Q: The target is a putative TetR family transcriptional regulator from Paenibacillaceae, with this sequence: MRLARLTELAKETPVRSFEDFKKLVMNELMELVDQNPLYVKLESMRTAVFEKNVDAETMLNQKINLYQLMTELVAIICDSQAVTPEDVMEILQAEASIITGCKLSATLPAEVIEIIEQNGLDGLQRDFKEDVWKTMNCYLDGYYKNHIVVRKTGP

The starting design is a 69-residue minibinder: SMSVSELIDYLYDDADSPDEVIDALVKIFRAIKNEAGSFNDEDRKKIKKLLKDLEDFDWVFIVVDKLLN

Modelled complex:
Amino acid sequence: MRLARLTELAKETPVRSFEDFKKLVMNELMELVDQNPLYVKLESMRTAVFEKNVDAETMLNQKINLYQLMTELVAIICDSQAVTPEDVMEILQAEASIITGCKLSATLPAEVIEIIEQNGLDGLQRDFKEDVWKTMNCYLDGYYKNHIVVRKTGP
Amino acid sequence: SMSVSELIDYLYDDADSPDEVIDALVKIFRAIKNEAGSFNDEDRKKIKKLLKDLEDFDWVFIVVDKLLN
Repeated sequence: MRLARLTELAKETPVRSFEDFKKLVMNELMELVDQNPLYVKLESMRTAVFEKNVDAETMLNQKINLYQLMTELVAIICDSQAVTPEDVMEILQAEASIITGCKLSATLPAEVIEIIEQNGLDGLQRDFKEDVWKTMNCYLDGYYKNHIVVRKTGP
Repeated sequence: SMSVSELIDYLYDDADSPDEVIDALVKIFRAIKNEAGSFNDEDRKKIKKLLKDLEDFDWVFIVVDKLLN
């Protein structure tokens, strides 16, 4: 999880609006997927591998550590009150789901890729980076309209 | 057996399943632990890049530590 990096970025560029938060999240995500060849491979398998290979006590301790890191990040991001802790937690959880889903959809067995290429079916192949950007961007715009604007203007 | 350099290349280029990825990582970290004084400059550069790319994946180090011990 990249919580420590987001925390450092939030200290350098304070979040004072939802748009600031969106820029922070989108810029960090896209830089990471662009510059780290292992990120896509490892993030998509994190839950399956971790839960398969560690006992319940170790899993609990890791979840507690992640919660503590999340608490620190939230305190920094939400200092201006432009977004709530609940907004941050919901959005970062959705981001993790989007990354995992986009990676799964873009990862096909080599034999399947060969069949697709031999038959001119390239439209069945997904571009992970493009899918992450489009899906996350649309999600954040929808979140703003459905949760931030509605909250400010009431029911 | 594969050198640390070959294992790193395998990790980046060929390992795709969770089992393949974790097996490669365990072997790489075992080699790093056991062979620390014998890496040439090229191997050290690959190891440094790998560790940089892994820096955000604390769960990897936890799993590898569990499996090495």

How does it sit on the target?

A: All structures and binding outcomes here are computed predictions, not measurements. In binder helix 1, L11 and Y12 rest on target L38, and their backbones, with that of A15, hydrogen-bond to target K41. Helix 2 covers target M45 and V49. In helix 3, D53 meets target N36, while D56 forms a salt bridge with target R5. The loop residues F57 and W59, together with helix 4, lie across a largely hydrophobic surface that includes target Y39, L42, V49 and F50. This design is the initial incumbent, the best so far, which each step mutates and is compared with.

Q: What happens with L25Y and D56Y?

A: Predicted affinity decreases sharply, and the variant cannot be placed reliably. L25 in helix 2 only grazes target L42, whereas D56 pairs with target R5 and contacts target M1 and R2. The tyrosines add bulk at both sites and remove a negative charge, but either mutation could be responsible.

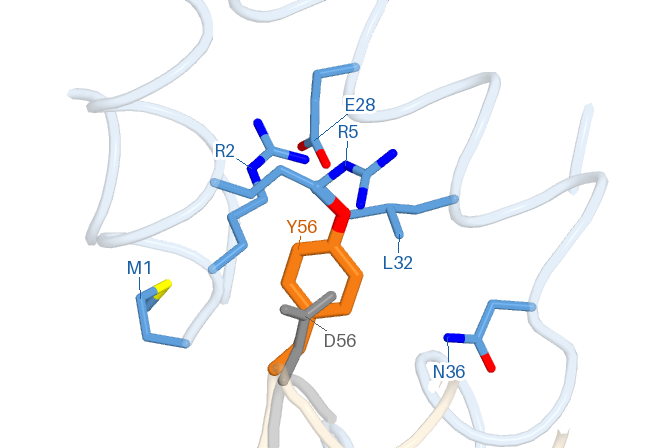
D56Y near target M1, R2 and R5, with the old side chain gray, the new one orange and target residues blue. Here and below, any dashes link polar atoms that lie close in one sampled model; the text goes by what most predictions agree on, which may be fewer bonds.

Q: And D53L with D56W?

A: The pair ranks worse, with an uncertain binding mode. Both helix 3 aspartates face polar target residues, N36 for D53 and R5 for D56, so hydrophobic replacements may be a poor match for this edge of the site.

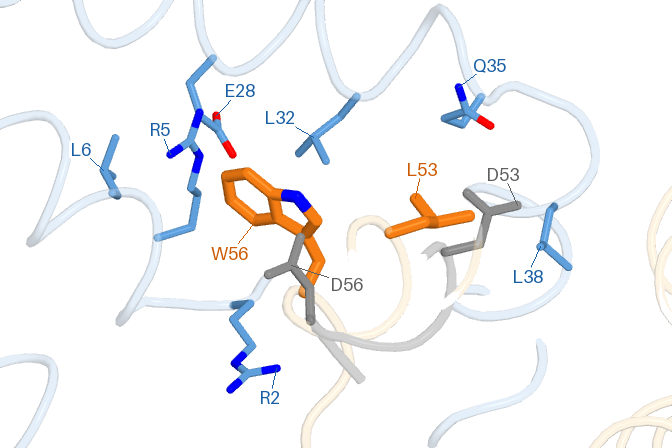
D56W and D53L, with target R2, R5, L32, Q35 and L38.

Q: How do D56N and K66A fare?

A: They are predicted to be tolerated, and the incumbent stays. N56 keeps the backbone hydrogen bond to target M1 but loses the salt bridge to target R5. In helix 4, A66 gives up the salt bridge to target D55 and only brushes target N53. Neither charge pair seems essential.

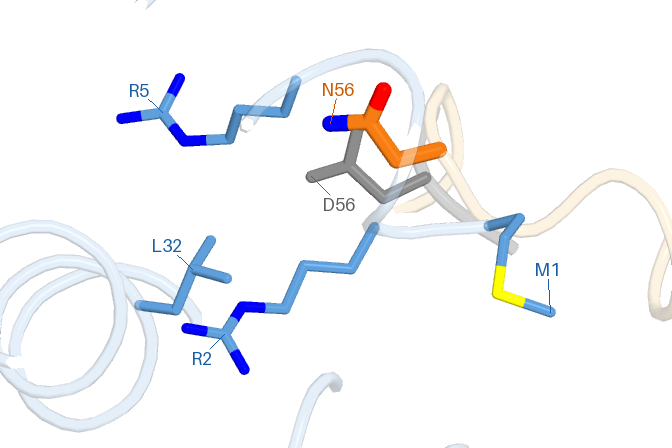
D56N beside target M1, R2, R5 and L32.

Q: What about D16S and S17L?

A: Predicted binding is much weaker, and no dependable pose emerges. In the loop after helix 1, D16 lightly touches target K41 and M45, and S17 only the latter. Such slight contacts do not explain the loss. Serine often caps the start of a helix, so the binder's own structure may suffer.

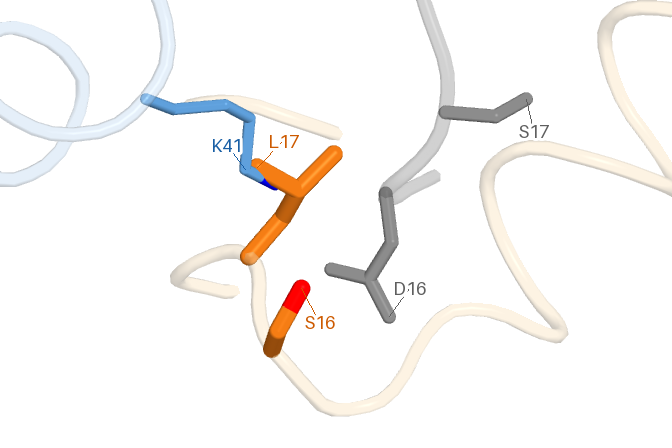
S17L and D16S near target K41, with the variant superimposed on the earlier design's pose.

Q: What comes of P18Y, E55D and W59S?

A: Predicted affinity is about unchanged, so none is carried forward. Serine gives up the tryptophan's packing against target L42, R46, V49 and F50. Meanwhile Y18 in helix 2 leaves target M45 and hydrogen-bonds to target N53, and binder D55 in helix 3 gains hydrogen bonds to the backbone of target M1. The gains may offset the lost packing.

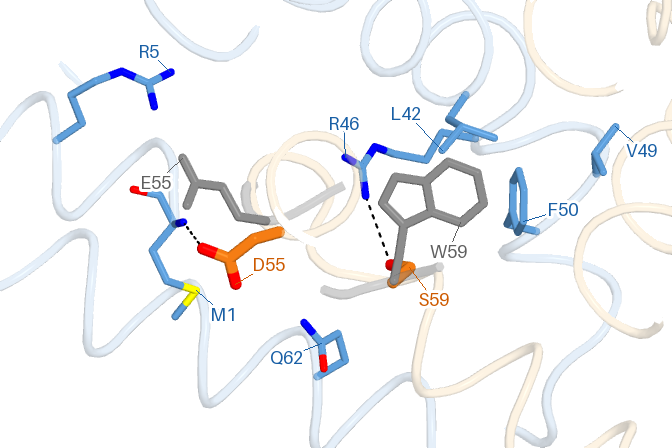
W59S and E55D, with target M1, L42, R46, V49 and F50.

Q: Where do S17D and L54H leave the design?

A: It ranks worse. Binder position 17 skims target M45 either way. L54 in helix 3 lightly touches target L38 and L42, while histidine makes no lasting contact. A more polar residue may be unwelcome beside those leucines, though the contact change is small.

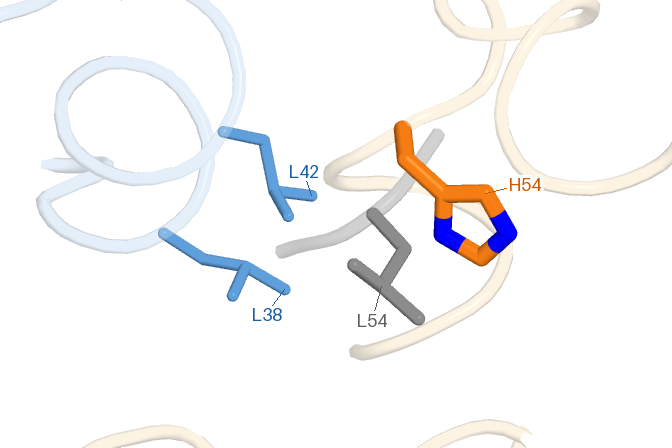
L54H alongside target L38 and L42.

Q: What is the effect of L11R and D58S?

A: Together they are predicted to be very damaging, leaving the pose unresolved. Arginine puts a charge where L11 lies against target L38, a plausible mismatch. The loop residue D58 has only a glancing contact with target Q62, but its replacement could also matter.

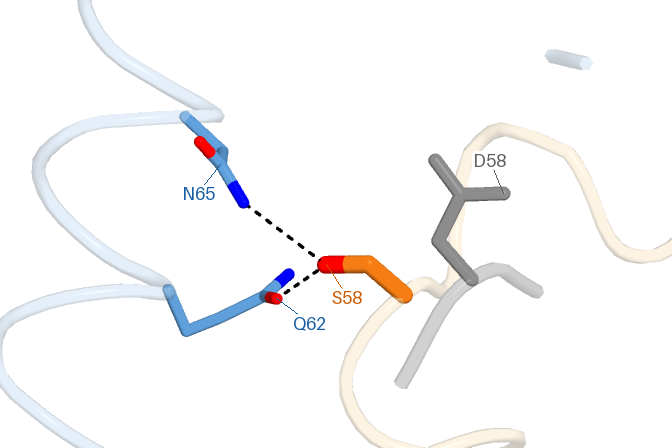
D58S near target Q62 and N65.

Q: Suppose the step is L11A with L54V?

A: Predicted affinity decreases greatly, and the new contacts cannot be trusted. Both binder leucines lie by target L38, L11 closely and L54 marginally. Shortening them may leave too little hydrophobic surface to cover it.

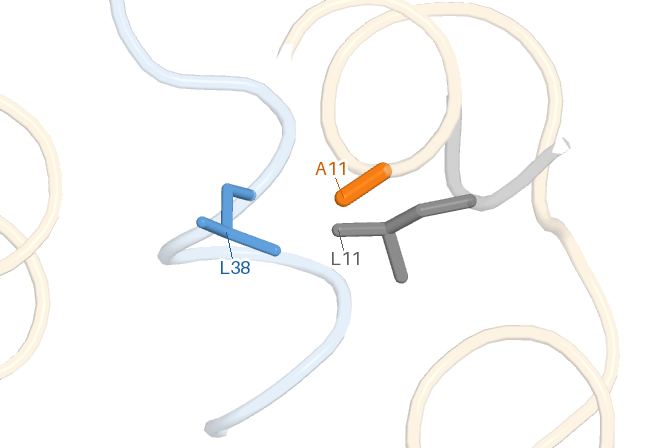
L11A next to target L38.

Q: How about D16A, I62L and L67S?

A: Predicted binding is weaker, without a reliable pose. In helix 4, I62 sits against target F50 and Q62, and L67 just reaches target N53. The loop residue D16 is also peripheral. Altered branching at 62 or the loss of either other side chain could contribute, and this step cannot separate them.

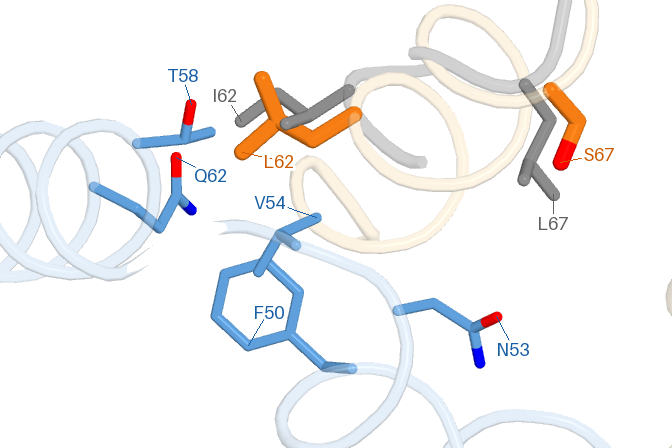
I62L and L67S, with target F50, N53, V54, T58 and Q62.

Q: And L11D together with L67Y?

A: That variant ranks far worse, and its placement is uncertain. Aspartate is short and charged, so it is probably a poor substitute for leucine against target L38. The larger residue at binder position 67, near target N53, may add to the cost.

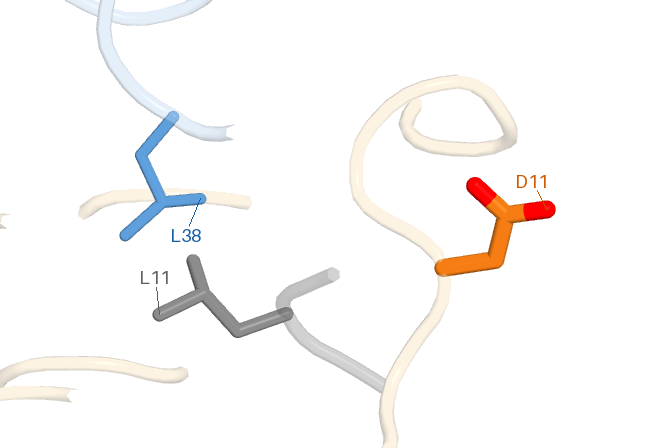
L11D by target L38, with the variant overlaid on the earlier design's pose.

Q: What do I22L and I62V do?

A: Predicted binding holds about level, and the incumbent remains. L22 in helix 2 rests on target V49 as isoleucine does. The smaller V62 keeps target F50 but loses target Q62. Both sites seem to accept these conservative changes, which preserve the hydrophobic contacts.

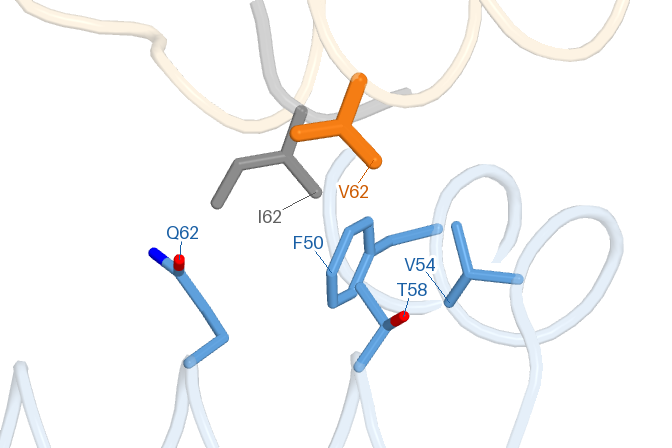
I62V among target F50, V54, T58 and Q62.

Q: What follows from L11M and L54K?

A: Predicted affinity decreases, with no trustworthy pose to inspect. Methionine keeps position 11 hydrophobic but is more flexible, while lysine brings a charge near target L38 and L42. The charge looks the harsher change, although neither is tested alone.

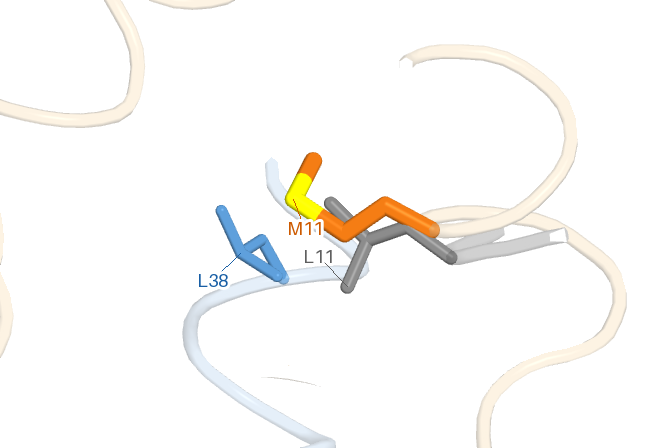
L11M beside target L38.

Q: How does the design respond to D14T and F57V?

A: It ranks better and becomes the incumbent. T14 in helix 1 now brushes target K41, where aspartate has no steady contact. In the loop, V57 keeps target Y39 and L42 but no longer reaches target E43. Nearby, binder D56 gains contacts with target N36 and Y39, and binder E55 a backbone hydrogen bond to target M1, though binder V21 and V60 lose some packing. The smaller valine may let helix 3 settle closer, but the credit belongs to the pair.

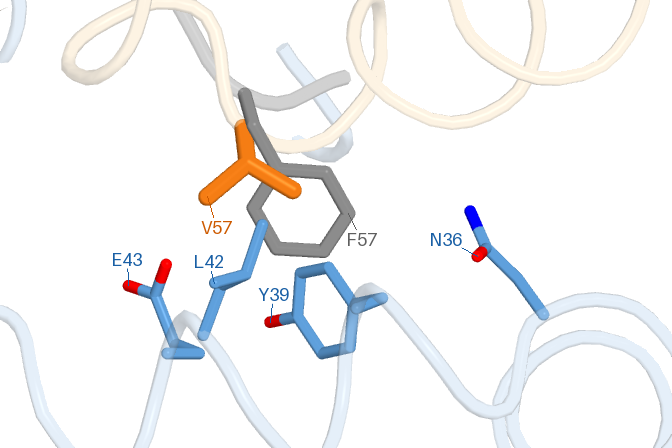
F57V with target N36, Y39, L42 and E43.

Q: From there, what about R44K and K66Q?

A: Predicted affinity increases, and both are carried forward. Binder position 44 in helix 3 has no steady target contact either way. K66, which by now lies against target T58, becomes a glutamine that rests on target V54 and hydrogen-bonds to the backbone of target D55. That makes Q66 the likelier contributor, without excluding an indirect effect of K44.

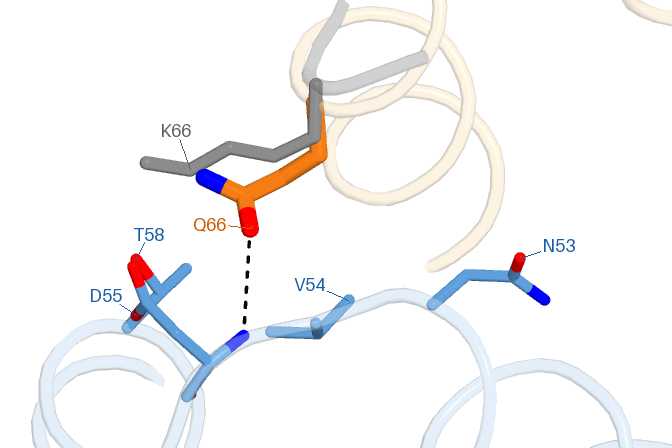
K66Q near target N53, V54, D55 and T58.

Q: What happens with V21L, D53Y and D56H?

A: The combination is predicted to be damaging. L21 in helix 2 adds contact with target K41, and Y53 trades target L38 for P37. H56 still hydrogen-bonds to target N36 but loses the salt bridge to target R5 and the packing against target Y39. Those losses may count, although the earlier D56N variant shows that losing this bridge is not always costly.

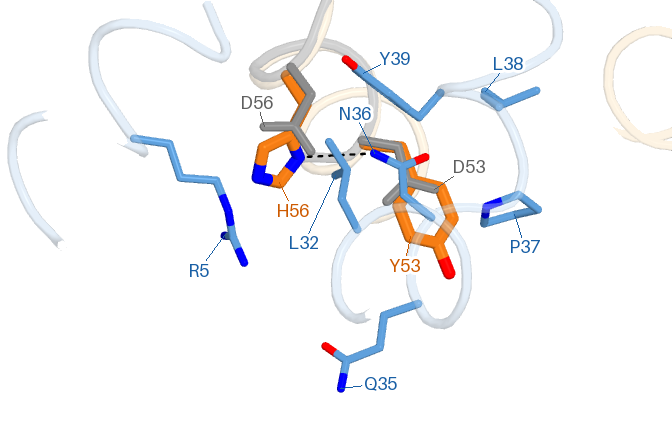
D56H and D53Y, with target R5, L32, N36, P37 and Y39.

Q: And V4I, L11F and F61L?

A: They rank about the same and are not kept. Binder positions 4 and 61, in helices 1 and 4, make no steady target contact. F11 retains target L38 and also reaches target L42, while binder Y12 loses its backbone hydrogen bond to target K41. Position 11 apparently has room for a large hydrophobic ring.

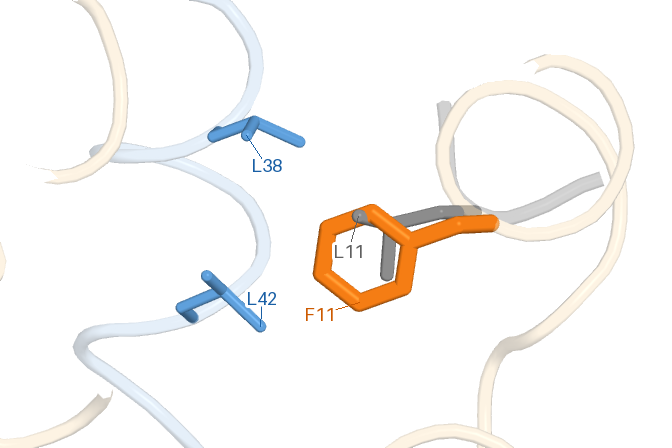
L11F alongside target L38 and L42.

Q: How does L11R fare when paired with L67V?

A: Predicted binding is far weaker. V67 keeps the contact that leucine makes with target N53, but R11 leaves target L38 and loses the backbone hydrogen bond to target K41, which it now scarcely touches. Since both steps containing L11R fall steeply, arginine is the likely cause, perhaps because it offers a positive charge to a leucine and a lysine.

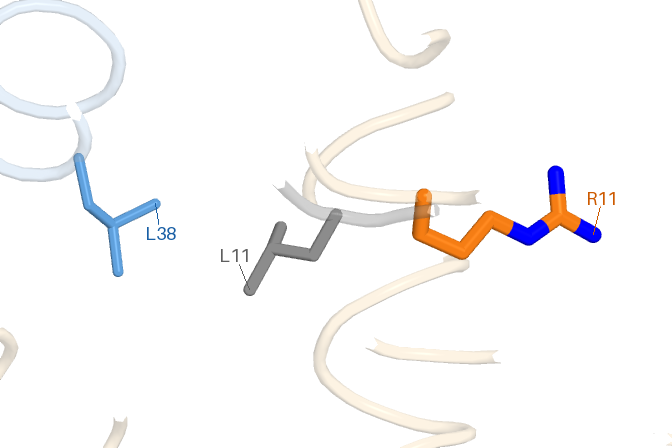
L11R near target L38.

Q: What do Y12S and V60I bring?

A: They are predicted to be advantageous, giving a new incumbent. S12 sheds the tyrosine's packing against target P37 and L38 but keeps the backbone hydrogen bond to target K41. In helix 4, the longer I60 sits against target L42, which valine only grazes. Binder D58 gains a salt bridge to target R46 and a hydrogen bond to target Q62, while also approaching the like-charged target E43. Some contacts go, including the bond from binder Q66 to target D55. Better filling near target L42 may help, though neither mutation is isolated.

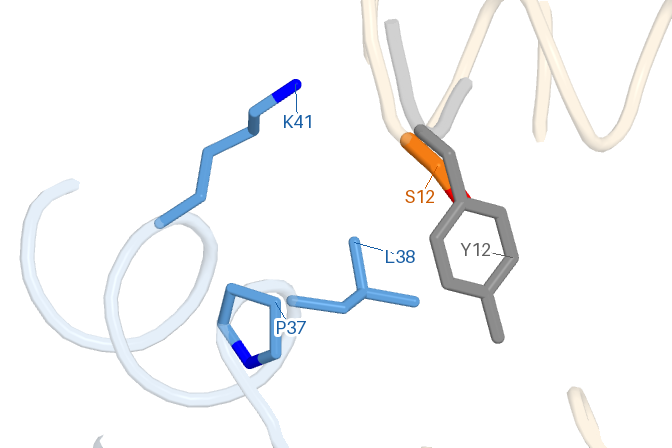
Y12S with target P37, L38 and K41.

Q: What about S12D, E55D and D56E?

A: Predicted binding is stronger, and all three are kept. D12 preserves the backbone hydrogen bond to target K41, and its charge may complement that lysine, though no salt bridge appears. Binder D55 turns a marginal contact into hydrogen bonds with the backbone of target M1. The longer E56 loses the hydrogen bond to target N36 but keeps target Y39, and lies against target R5 while retaining that salt bridge. The acids may fit the target's N-terminal end better this way, but their separate contributions are unknown.

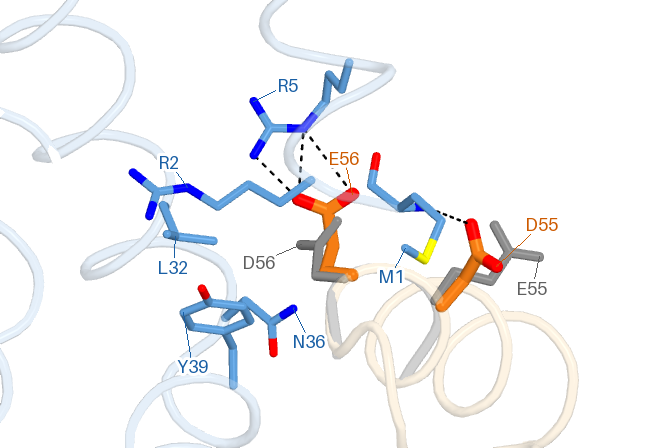
D56E and E55D, with target M1, R2, R5, N36 and Y39.

Q: Which design ranks best overall?

A: The incumbent from that step, which ranks far better than the start and has a confidently predicted interface. It carries Y12D, D14T, R44K, E55D, D56E, F57V, V60I and K66Q, and its sequence is: SMSVSELIDYLDDTADSPDEVIDALVKIFRAIKNEAGSFNDEDKKKIKKLLKDLDEVDWIFIVVDQLLN

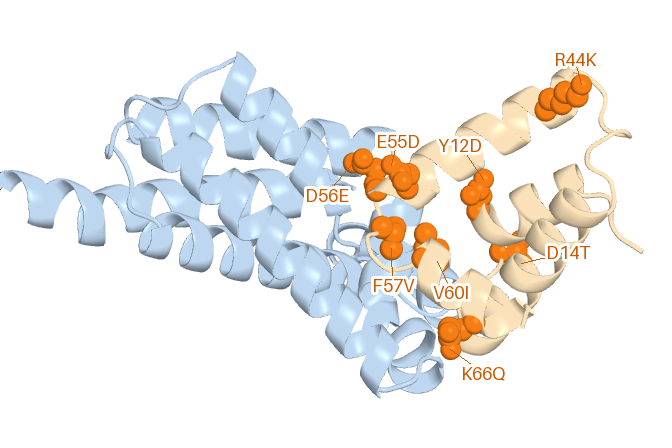
The whole final complex, with the target pale blue, the binder pale orange and side chains that differ from the start as orange spheres.

Q: So what does this target want from a binder?

A: The predictions favor a hydrophobic center with polar edges. Binder position 11 suits leucine or phenylalanine against target L38, with the backbone at 11, 12 and 15 hydrogen-bonding to target K41. Position 12 needs no aromatic ring. Aliphatic V57 and I60 cover target L42, while V21, I22, W59, I62 and V63 extend the packing over target M45, V49 and F50. W59 makes broad contacts, though it is replaceable in one combination.

At the edges, the favored design has aspartate at 55 for the backbone of target M1, glutamate at 56 for target R5, aspartate at 58 for target R46 and glutamine at 66 against target V54.

The predictions disfavor charged or very small residues at binder position 11, polar replacements for L54, aromatic rings at 56 and the changes tried in the loop at 16 and 17. Every step combines mutations, so these preferences for individual positions remain inferences.